# Design review: a minibinder for Flavobacterium TonB

The target is protein TonB from Flavobacterium.

Target sequence: MIKKMLFVLALILKANISWSQEITVTKEEVIKEEIVPFPVLEDVPVFPGCEEEARNKKLTCFQEKLSEHISKNFNYPKEARKKKIQGRVSVIFVINAEGKIEIISTKVPEGCELLETEAIRIISLLPKMEPGKFRGETVSTKYLQPIIFNLK

Starting binder sequence: DDEDDDDVSDDELEKDFKKLQKEYRKIMRGLKEIKKRLKEAGDDDGEDEVERLIMYVKMKYEEYLMKLDDQ

Structure prediction before any mutation:
């Protein structure tokens, strides 16, 4: 239903505004356990090798280094290749206030469990980073990374 | 017209999902084109802001997909 699809996209945009207002109101009560979404950070986490980039280029640098990390460490699982299992595994992880990587959850297509282990391994190999900052304070930040397993 | 029901087949639901995915990809392609033009113009702040928007939209779309699986 096209109206529902446009409505969902509009809600995403409106939720961004409402979420920002709601975050502002509840900030005083939730400071102790806050995980801040990446787009609202004043300073994004700094991937090793991005330290000298200008502030407004650190996000792009982070994405480039993350992409290089995934490419460098990618190893199509042999059983999955033999069975021609393909899929998209989404990994949600946190870069905590110490800059360490913690995997929160994965989304794995049905029948693609062999791909999950490899996706987790790749993300687990990420180096420690400088943590993100919001209003001058070090915060934990959440990142969503899809990893594509495609044969060809 | 009244769409009380409901005999929406699995085929119709799949078509609706594919339409949502197509619209998402179209929006993301447009945002990436805007980012490219800002980069060519040397507008680093604008490029960073568009990249943050791209990340936000992607994150919300993926969260929506994950909630559908939970339900």

All structures and outcomes described here are computed predictions, and none comes from an experiment.

## Trial 1: D16T/L20F

Both substitutions fall in the binder's first helix, where neither D16 nor L20 makes steady contact with the target. The variant ranks about level with the starting design, which remains the parent sequence. T16 and F20 find no lasting partners either, which may explain the indifference, although the pose shifts and binder M55 reaches target Q63.

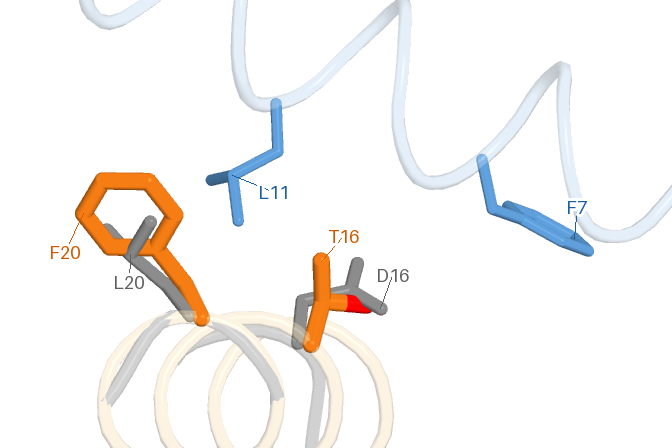
D16T/L20F with target F7 and L11, showing old side chains in gray, new ones in orange and target residues in blue. Only one of the repeated predictions is pictured each time, with dashes for its possible hydrogen bonds; the discussion ignores those that don't recur across predictions.

## Trial 2: K58F

Binder K58, in the second helix and without a regular target partner, becomes phenylalanine. The modelled interface improves, and K58F enters the parent sequence. F58 rests against target L144 and P146, while binder M55 gains contact with target P39, and binder M59 with P39 and K142. The ring probably covers a nonpolar patch that a flexible, charged lysine leaves unused.

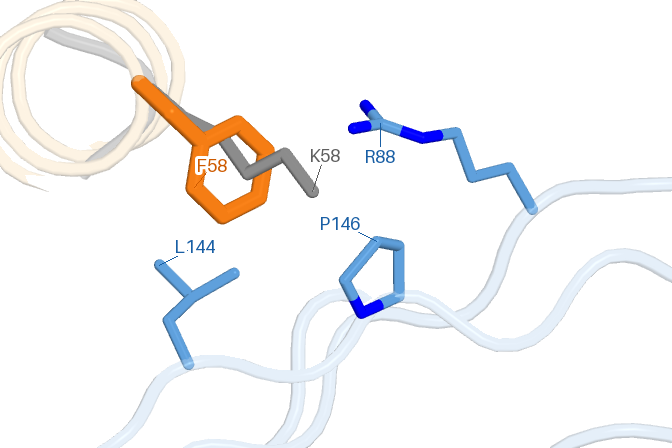
K58F with target R88, L144 and P146.

## Trial 3: M55R/M66F

Two methionines of the second helix change: M55 lies among target F38, P39, L59 and Y143, and M66 against target I92 and K107. The pair ranks lower and is dropped. R55 keeps only Y143 and adds a hydrogen bond to the target's L144 backbone, whereas F66 extends its contacts to target S90, T106 and L144. A charge in the nonpolar site at position 55 is the likelier cost, though the effects are not separated.

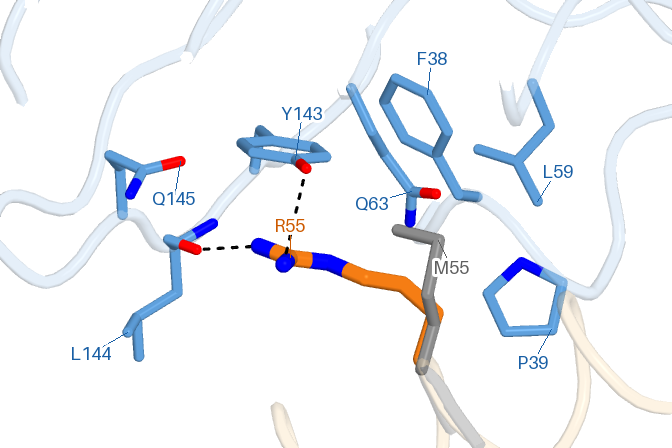
M55R with target F38, P39, L59, Y143 and L144.

## Trial 4: Y56L

Leucine replaces binder Y56, which leans on target P39 from the second helix. The substitution is predicted to be harmful, so tyrosine stays. The variant cannot be placed reliably on the target, leaving no new contacts to read. Aromatic rings often stack well on proline, and leucine may be a poor substitute for that flat surface.

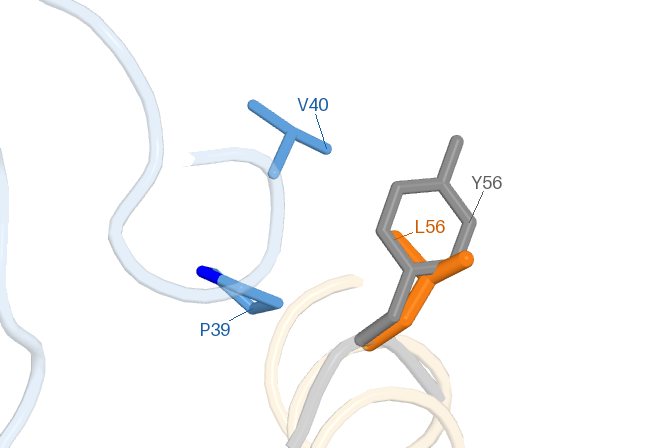
Y56L with target P39 and V40.

## Trial 5: R52F/M55Y

In the second helix, R52 hydrogen-bonds to the backbone of target P39 and L41, and M55 occupies the site between target F38, P39, L59 and Y143. With both made aromatic, the design comes out far behind in the prediction and is set aside. No dependable pose emerges. Phenylalanine cannot supply arginine's hydrogen bonds, and tyrosine may crowd the methionine site; either could be responsible.

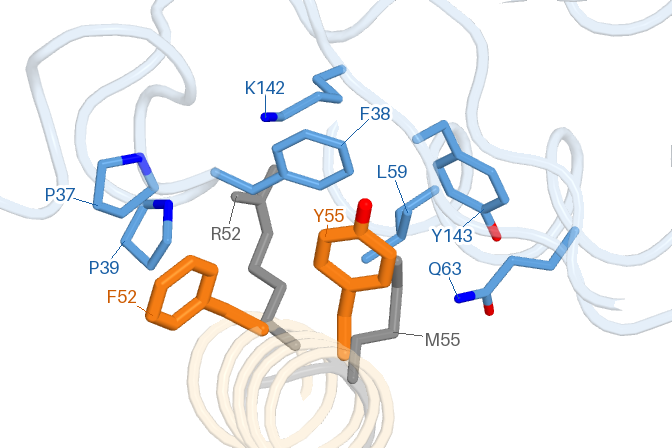
R52F/M55Y with target F38, P39, L59 and Y143.

## Trial 6: R52K/E63D

These substitutions preserve charge at binder R52, which bonds to the target backbone, and at E63, which forms a salt bridge with target K142 farther along the second helix. They are expected to reduce affinity and are not kept. The binder's placement becomes uncertain. Charge alone seems insufficient at one or both sites: lysine lacks arginine's planar array of donors, and aspartate has less reach than glutamate.

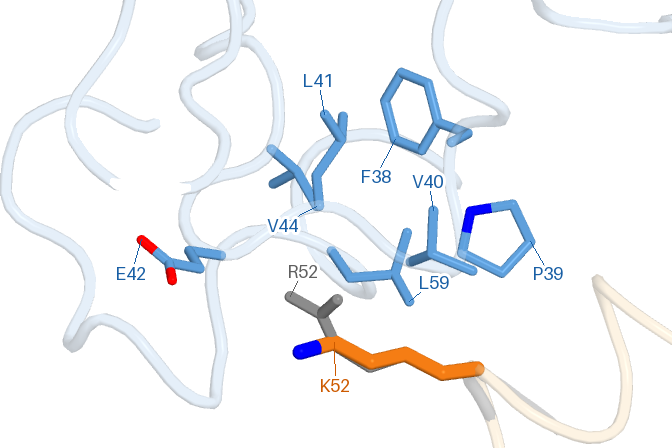
R52K with target F38, P39, L41 and E42.

## Trial 7: E51I/R52V

Branched nonpolar residues replace binder E51, which touches target L59 and hydrogen-bonds to Q63, and its neighbour R52, the partner of the target's P39 and L41 backbone. The variant ranks far lower, leaving the parent sequence unchanged. There is no trustworthy pose to inspect. Neither new side chain can form hydrogen bonds, and adjacent beta-branched residues may also weaken the helix.

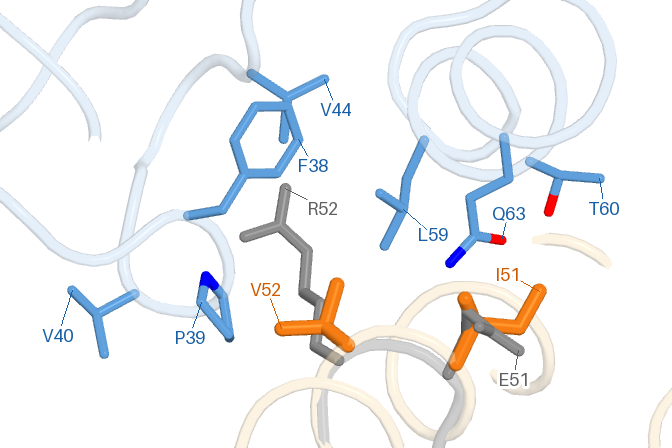
E51I/R52V with target F38, P39, L59 and Q63.

## Trial 8: M59L

Binder M59, which lies against target P39 and K142 from the second helix, becomes leucine. The modelled interface deteriorates, and methionine is retained. The pose shifts, and the leucine meets target L144 in place of the earlier partners. Both side chains are nonpolar, so the difference probably lies in shape, methionine being longer, unbranched and more adaptable.

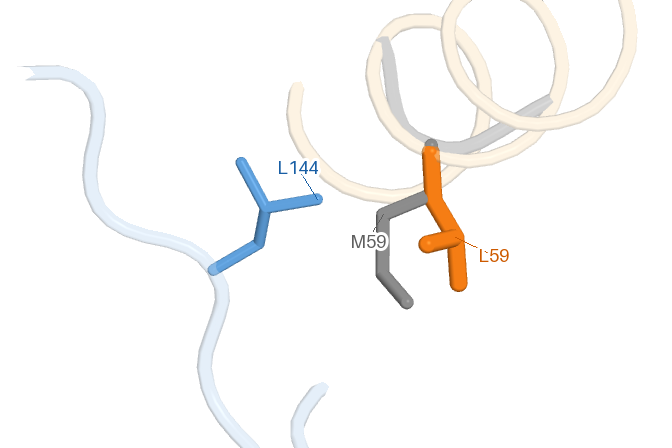
M59L with target L144.

## Trial 9: R52M/Y56W/E62S

Along the binder's second helix, R52 bonds to the target backbone, Y56 covers target P39, and E62 pairs with target R88 while touching L144. Replacing all three is predicted to be very harmful, and the variant is discarded. It has no well-defined placement. Lost hydrogen bonds, a lost salt bridge and a bulkier ring are all plausible causes that this trial cannot tell apart.

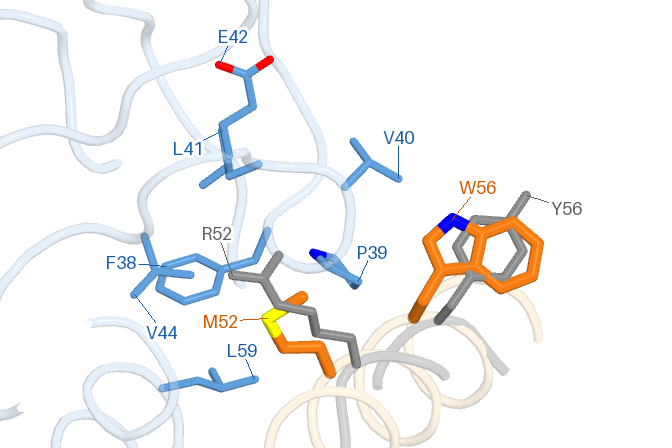
R52M/Y56W with target F38, P39, V40 and L41.

## Trial 10: G30P/M55L

Binder G30, in the first helix, has no steady target contact, while M55 touches target F38, P39, L59 and Y143. The variant comes out ahead in the prediction and becomes the parent sequence. L55 holds on to F38, P39 and Y143, binder M59 also gains target Y143, and P30 stays out of contact. Leucine may fit the nonpolar site with less flexibility to lose. Proline usually disturbs a helix, however, and could contribute by altering the binder's shape.

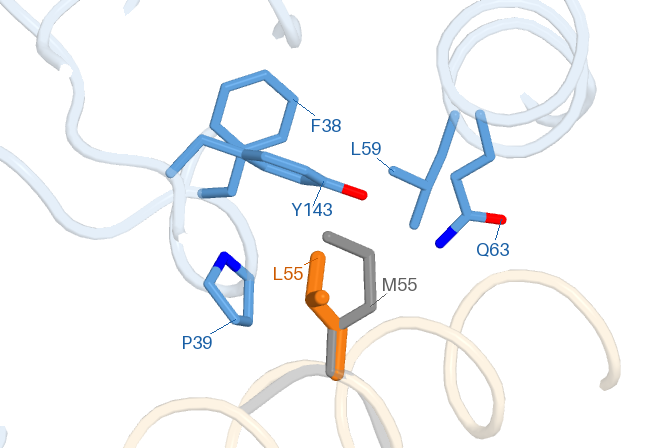
M55L with target F38, P39, L59 and Y143.

## Trial 11: E62H

Histidine takes the place of binder E62, the salt-bridge partner of target R88 and a neighbour of target L144. This single substitution is expected to reduce affinity sharply and is rejected. The complex no longer has a reliable arrangement. A mostly neutral ring is unlikely to replace a carboxylate beside arginine, which suggests that this charge pair is an important anchor.

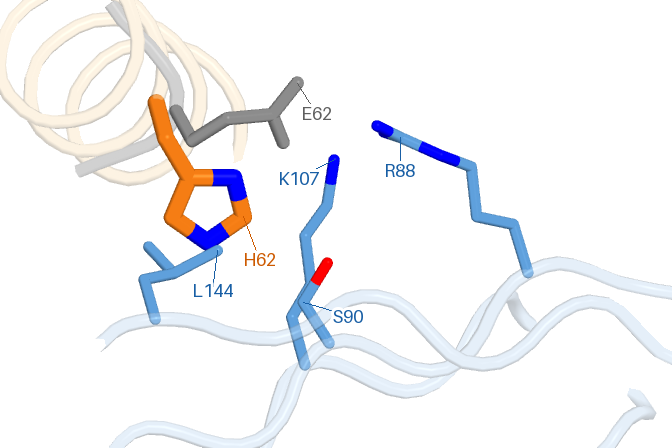
E62H with target R88, S90, K107 and L144.

## Trial 12: E33L/D48K

Two acidic binder residues change: E33 in the first helix, with no consistent target contact, and D48 in the second, which rests on target N56. The modelled interface deteriorates greatly, so neither substitution is kept. L33 finds no partner and K48 only grazes N56. Binder D44 also loses its salt bridge to target K57, and binder L55 loses target F38. A positive charge near K57 may unsettle this end of the interface, though E33L could matter too.

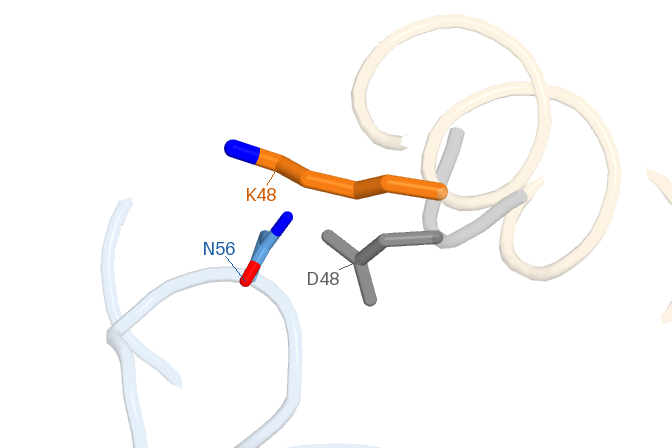
D48K with target N56.

## Trial 13: R37W/D45T/D48Y

Binder R37 sits in the first helix without a target partner; in the second, D45 hydrogen-bonds to target N56 and D48 lies against it. The combination ranks lower and is not carried forward. W37 makes no lasting contact, T45 merely brushes N56, and Y48 still touches it. Binder E51 switches its hydrogen bond from target Q63 to T60. Losing the D45 bond is one possible reason among the three changes.

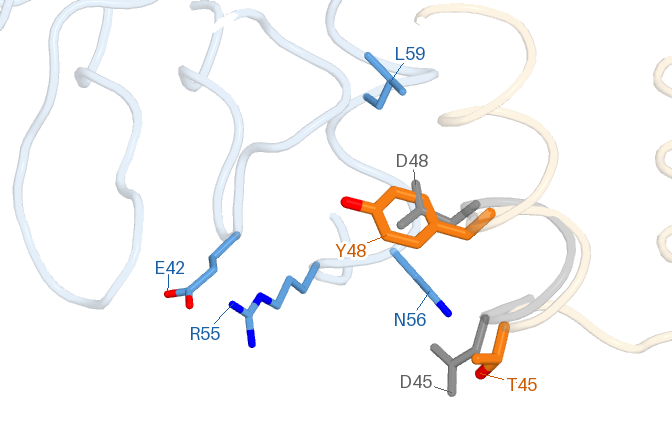
D45T/D48Y with target E42, R55, N56 and L59.

## Trial 14: I27T/E51Q/M66F

Binder I27, in the first helix, has no regular target contact; E51 meets target L59 and Q63, and M66 meets target I92 and K107. Together the substitutions are predicted to be helpful, and all three join the parent sequence. T27 remains off the interface, Q51 preserves the L59 contact and Q63 hydrogen bond, and F66 adds target S90 and L144. The ring's broader coverage is the most visible explanation and would point to M55R as the liability in trial 3, but M66F is not tested alone here.

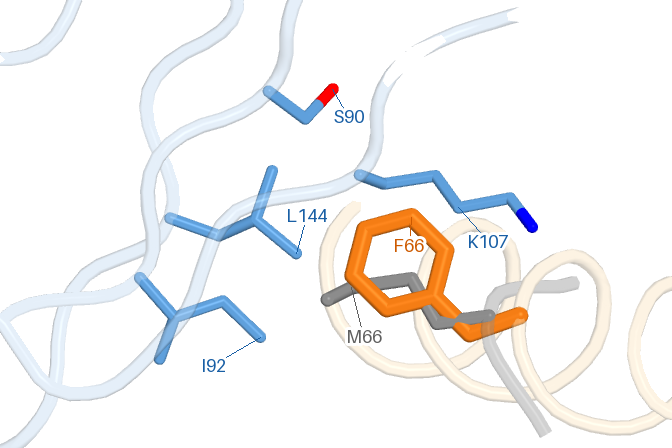
M66F with target S90, I92, K107 and L144.

## Trial 15: F66E

Glutamate replaces binder F66, which spans target S90, I92, K107 and L144. The design falls behind in the prediction, and phenylalanine stays. E66 makes only glancing contact with I92 and K107, and binder D69 loses its contact with K107. Despite the target's lysine, this site appears to reward nonpolar coverage more than an opposite charge.

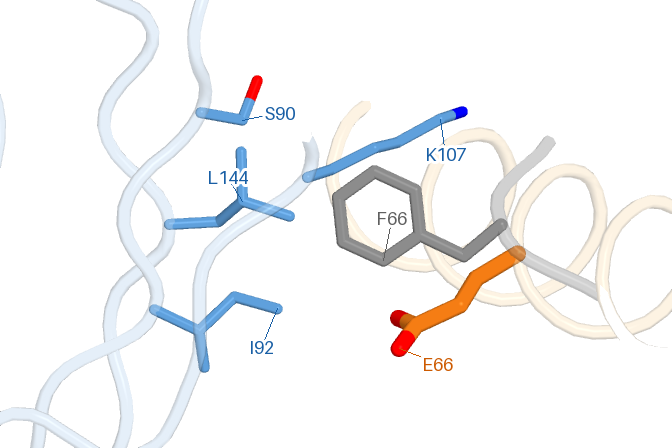
F66E with target S90, I92, K107 and L144.

## Trial 16: E3I/E12A

Binder E3 lies in the N-terminal loop and E12 in the first helix, and neither engages the target steadily. The substitutions are predicted to be harmless but bring no clear gain, so the parent sequence stands. I3 and A12 are equally unengaged, suggesting that these charges matter little to the interface.

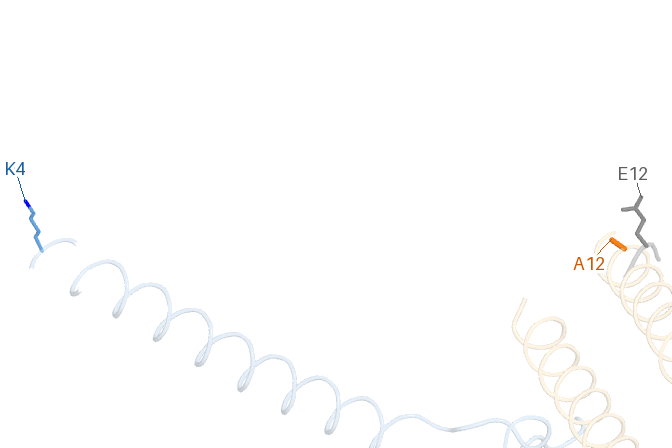
E12A with target K4.

## Trial 17: K60Y

Tyrosine replaces binder K60, a second-helix residue with no persistent target contact in the parent sequence. The ranking is essentially unchanged, and lysine is retained. The pose shifts, yet Y60 acquires no stable partner. An added ring presumably helps only where it can settle against a matching surface.

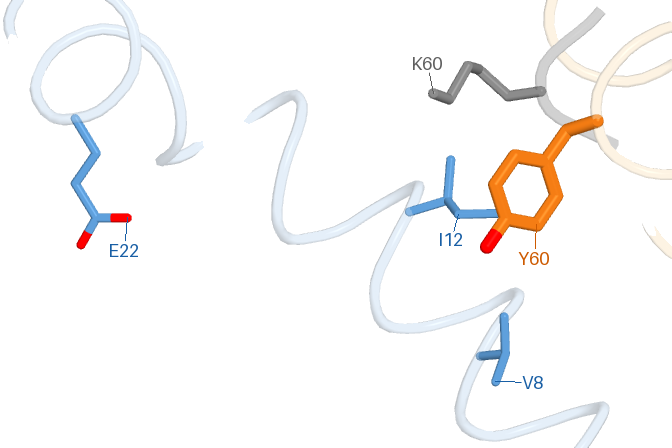
K60Y with target V8, I12 and E22.

## Trial 18: L31I/R52E/F66I

Binder L31, in the first helix, has no steady target partner. R52 bonds to the backbone of target P39 and L41 and touches L59, while F66 covers the patch around target I92. The variant ranks far lower and is dropped. Its position on the target is unresolved. Glutamate cannot donate hydrogen bonds to backbone carbonyls and isoleucine offers less surface than phenylalanine, so both may hurt; an effect of L31I cannot be excluded.

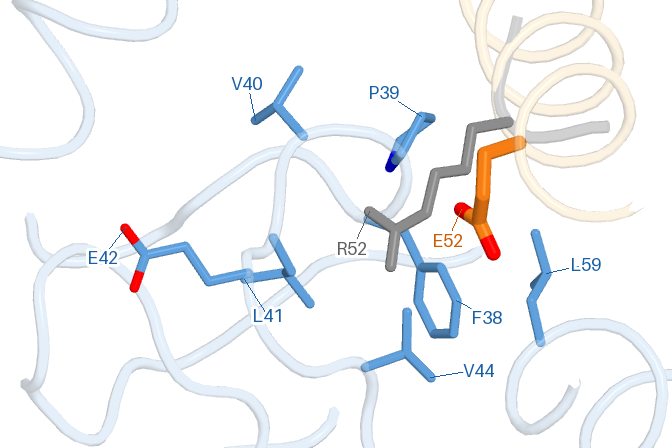
R52E with target P39, L41, E42 and L59.

## Trial 19: F17L/K26A

Smaller side chains replace binder F17 and K26, first-helix residues that lack lasting target contacts. The pair is expected to enhance affinity and is adopted. L17 and A26 make no steady contacts themselves, but the pose shifts: binder L20 meets target W19, and binder E23 touches target I17 and hydrogen-bonds to the S18 backbone. Binder R52 and L55 both let go of target P39. The benefit seems indirect, and the contacts do not reveal which substitution produces it.

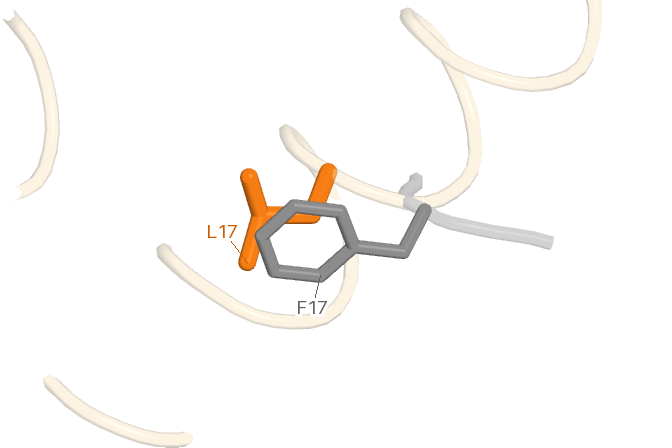
F17L, with no target residue near enough to be shown.

## The design with F17L/K26A/I27T/G30P/E51Q/M55L/K58F/M66F

The best design is that of trial 19, which also carries the substitutions from trials 2, 10 and 14. It ranks far higher than the starting design, and its interface is predicted with confidence.

Final binder sequence: DDEDDDDVSDDELEKDLKKLQKEYRATMRPLKEIKKRLKEAGDDDGEDEVQRLILYVFMKYEEYLFKLDDQ

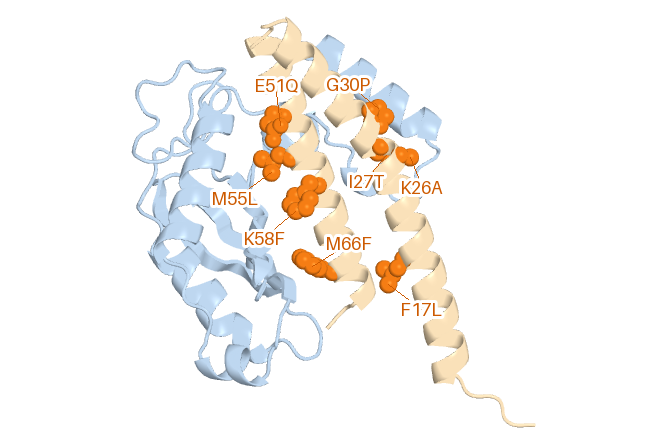
The whole final complex, with the target in pale blue, the binder in pale orange and side chains that differ from the start as orange spheres.

## What this target wants from a binder

The predictions favor a second helix that combines a nonpolar face with well-placed polar anchors. Single substitutions give the firmest support: phenylalanine at binder position 58 for target L144 and P146, tyrosine over leucine at 56 beside target P39, methionine over leucine at 59, glutamate at 62 opposite target R88, and phenylalanine over glutamate at 66 around target I92.

Combined substitutions give softer guidance. Arginine appears preferred at binder position 52, where it ends up bonded to the target's L41 backbone and lying against F38 and L59; every variant lacking it ranks lower, though each carries other changes. Position 55 suits leucine or methionine against target F38 and Y143, and position 51 accepts glutamine or glutamate for target Q63. The binder's acidic D44, D45 and D48 face target N56 and K57, and its E63 pairs with target K142.

The final model also gathers binder L20, Y24, V57, Y61 and Y64 around target W19 and pairs binder K67 with target E22, although no trial probes these contacts in that pose.

On balance, the predictions favor avoiding charge at binder positions 55 and 66, a positive residue at 48, and above all the loss of R52 or E62. They also favor matching shape as well as chemical class, since even the conservative M59L and R52K/E63D rank lower.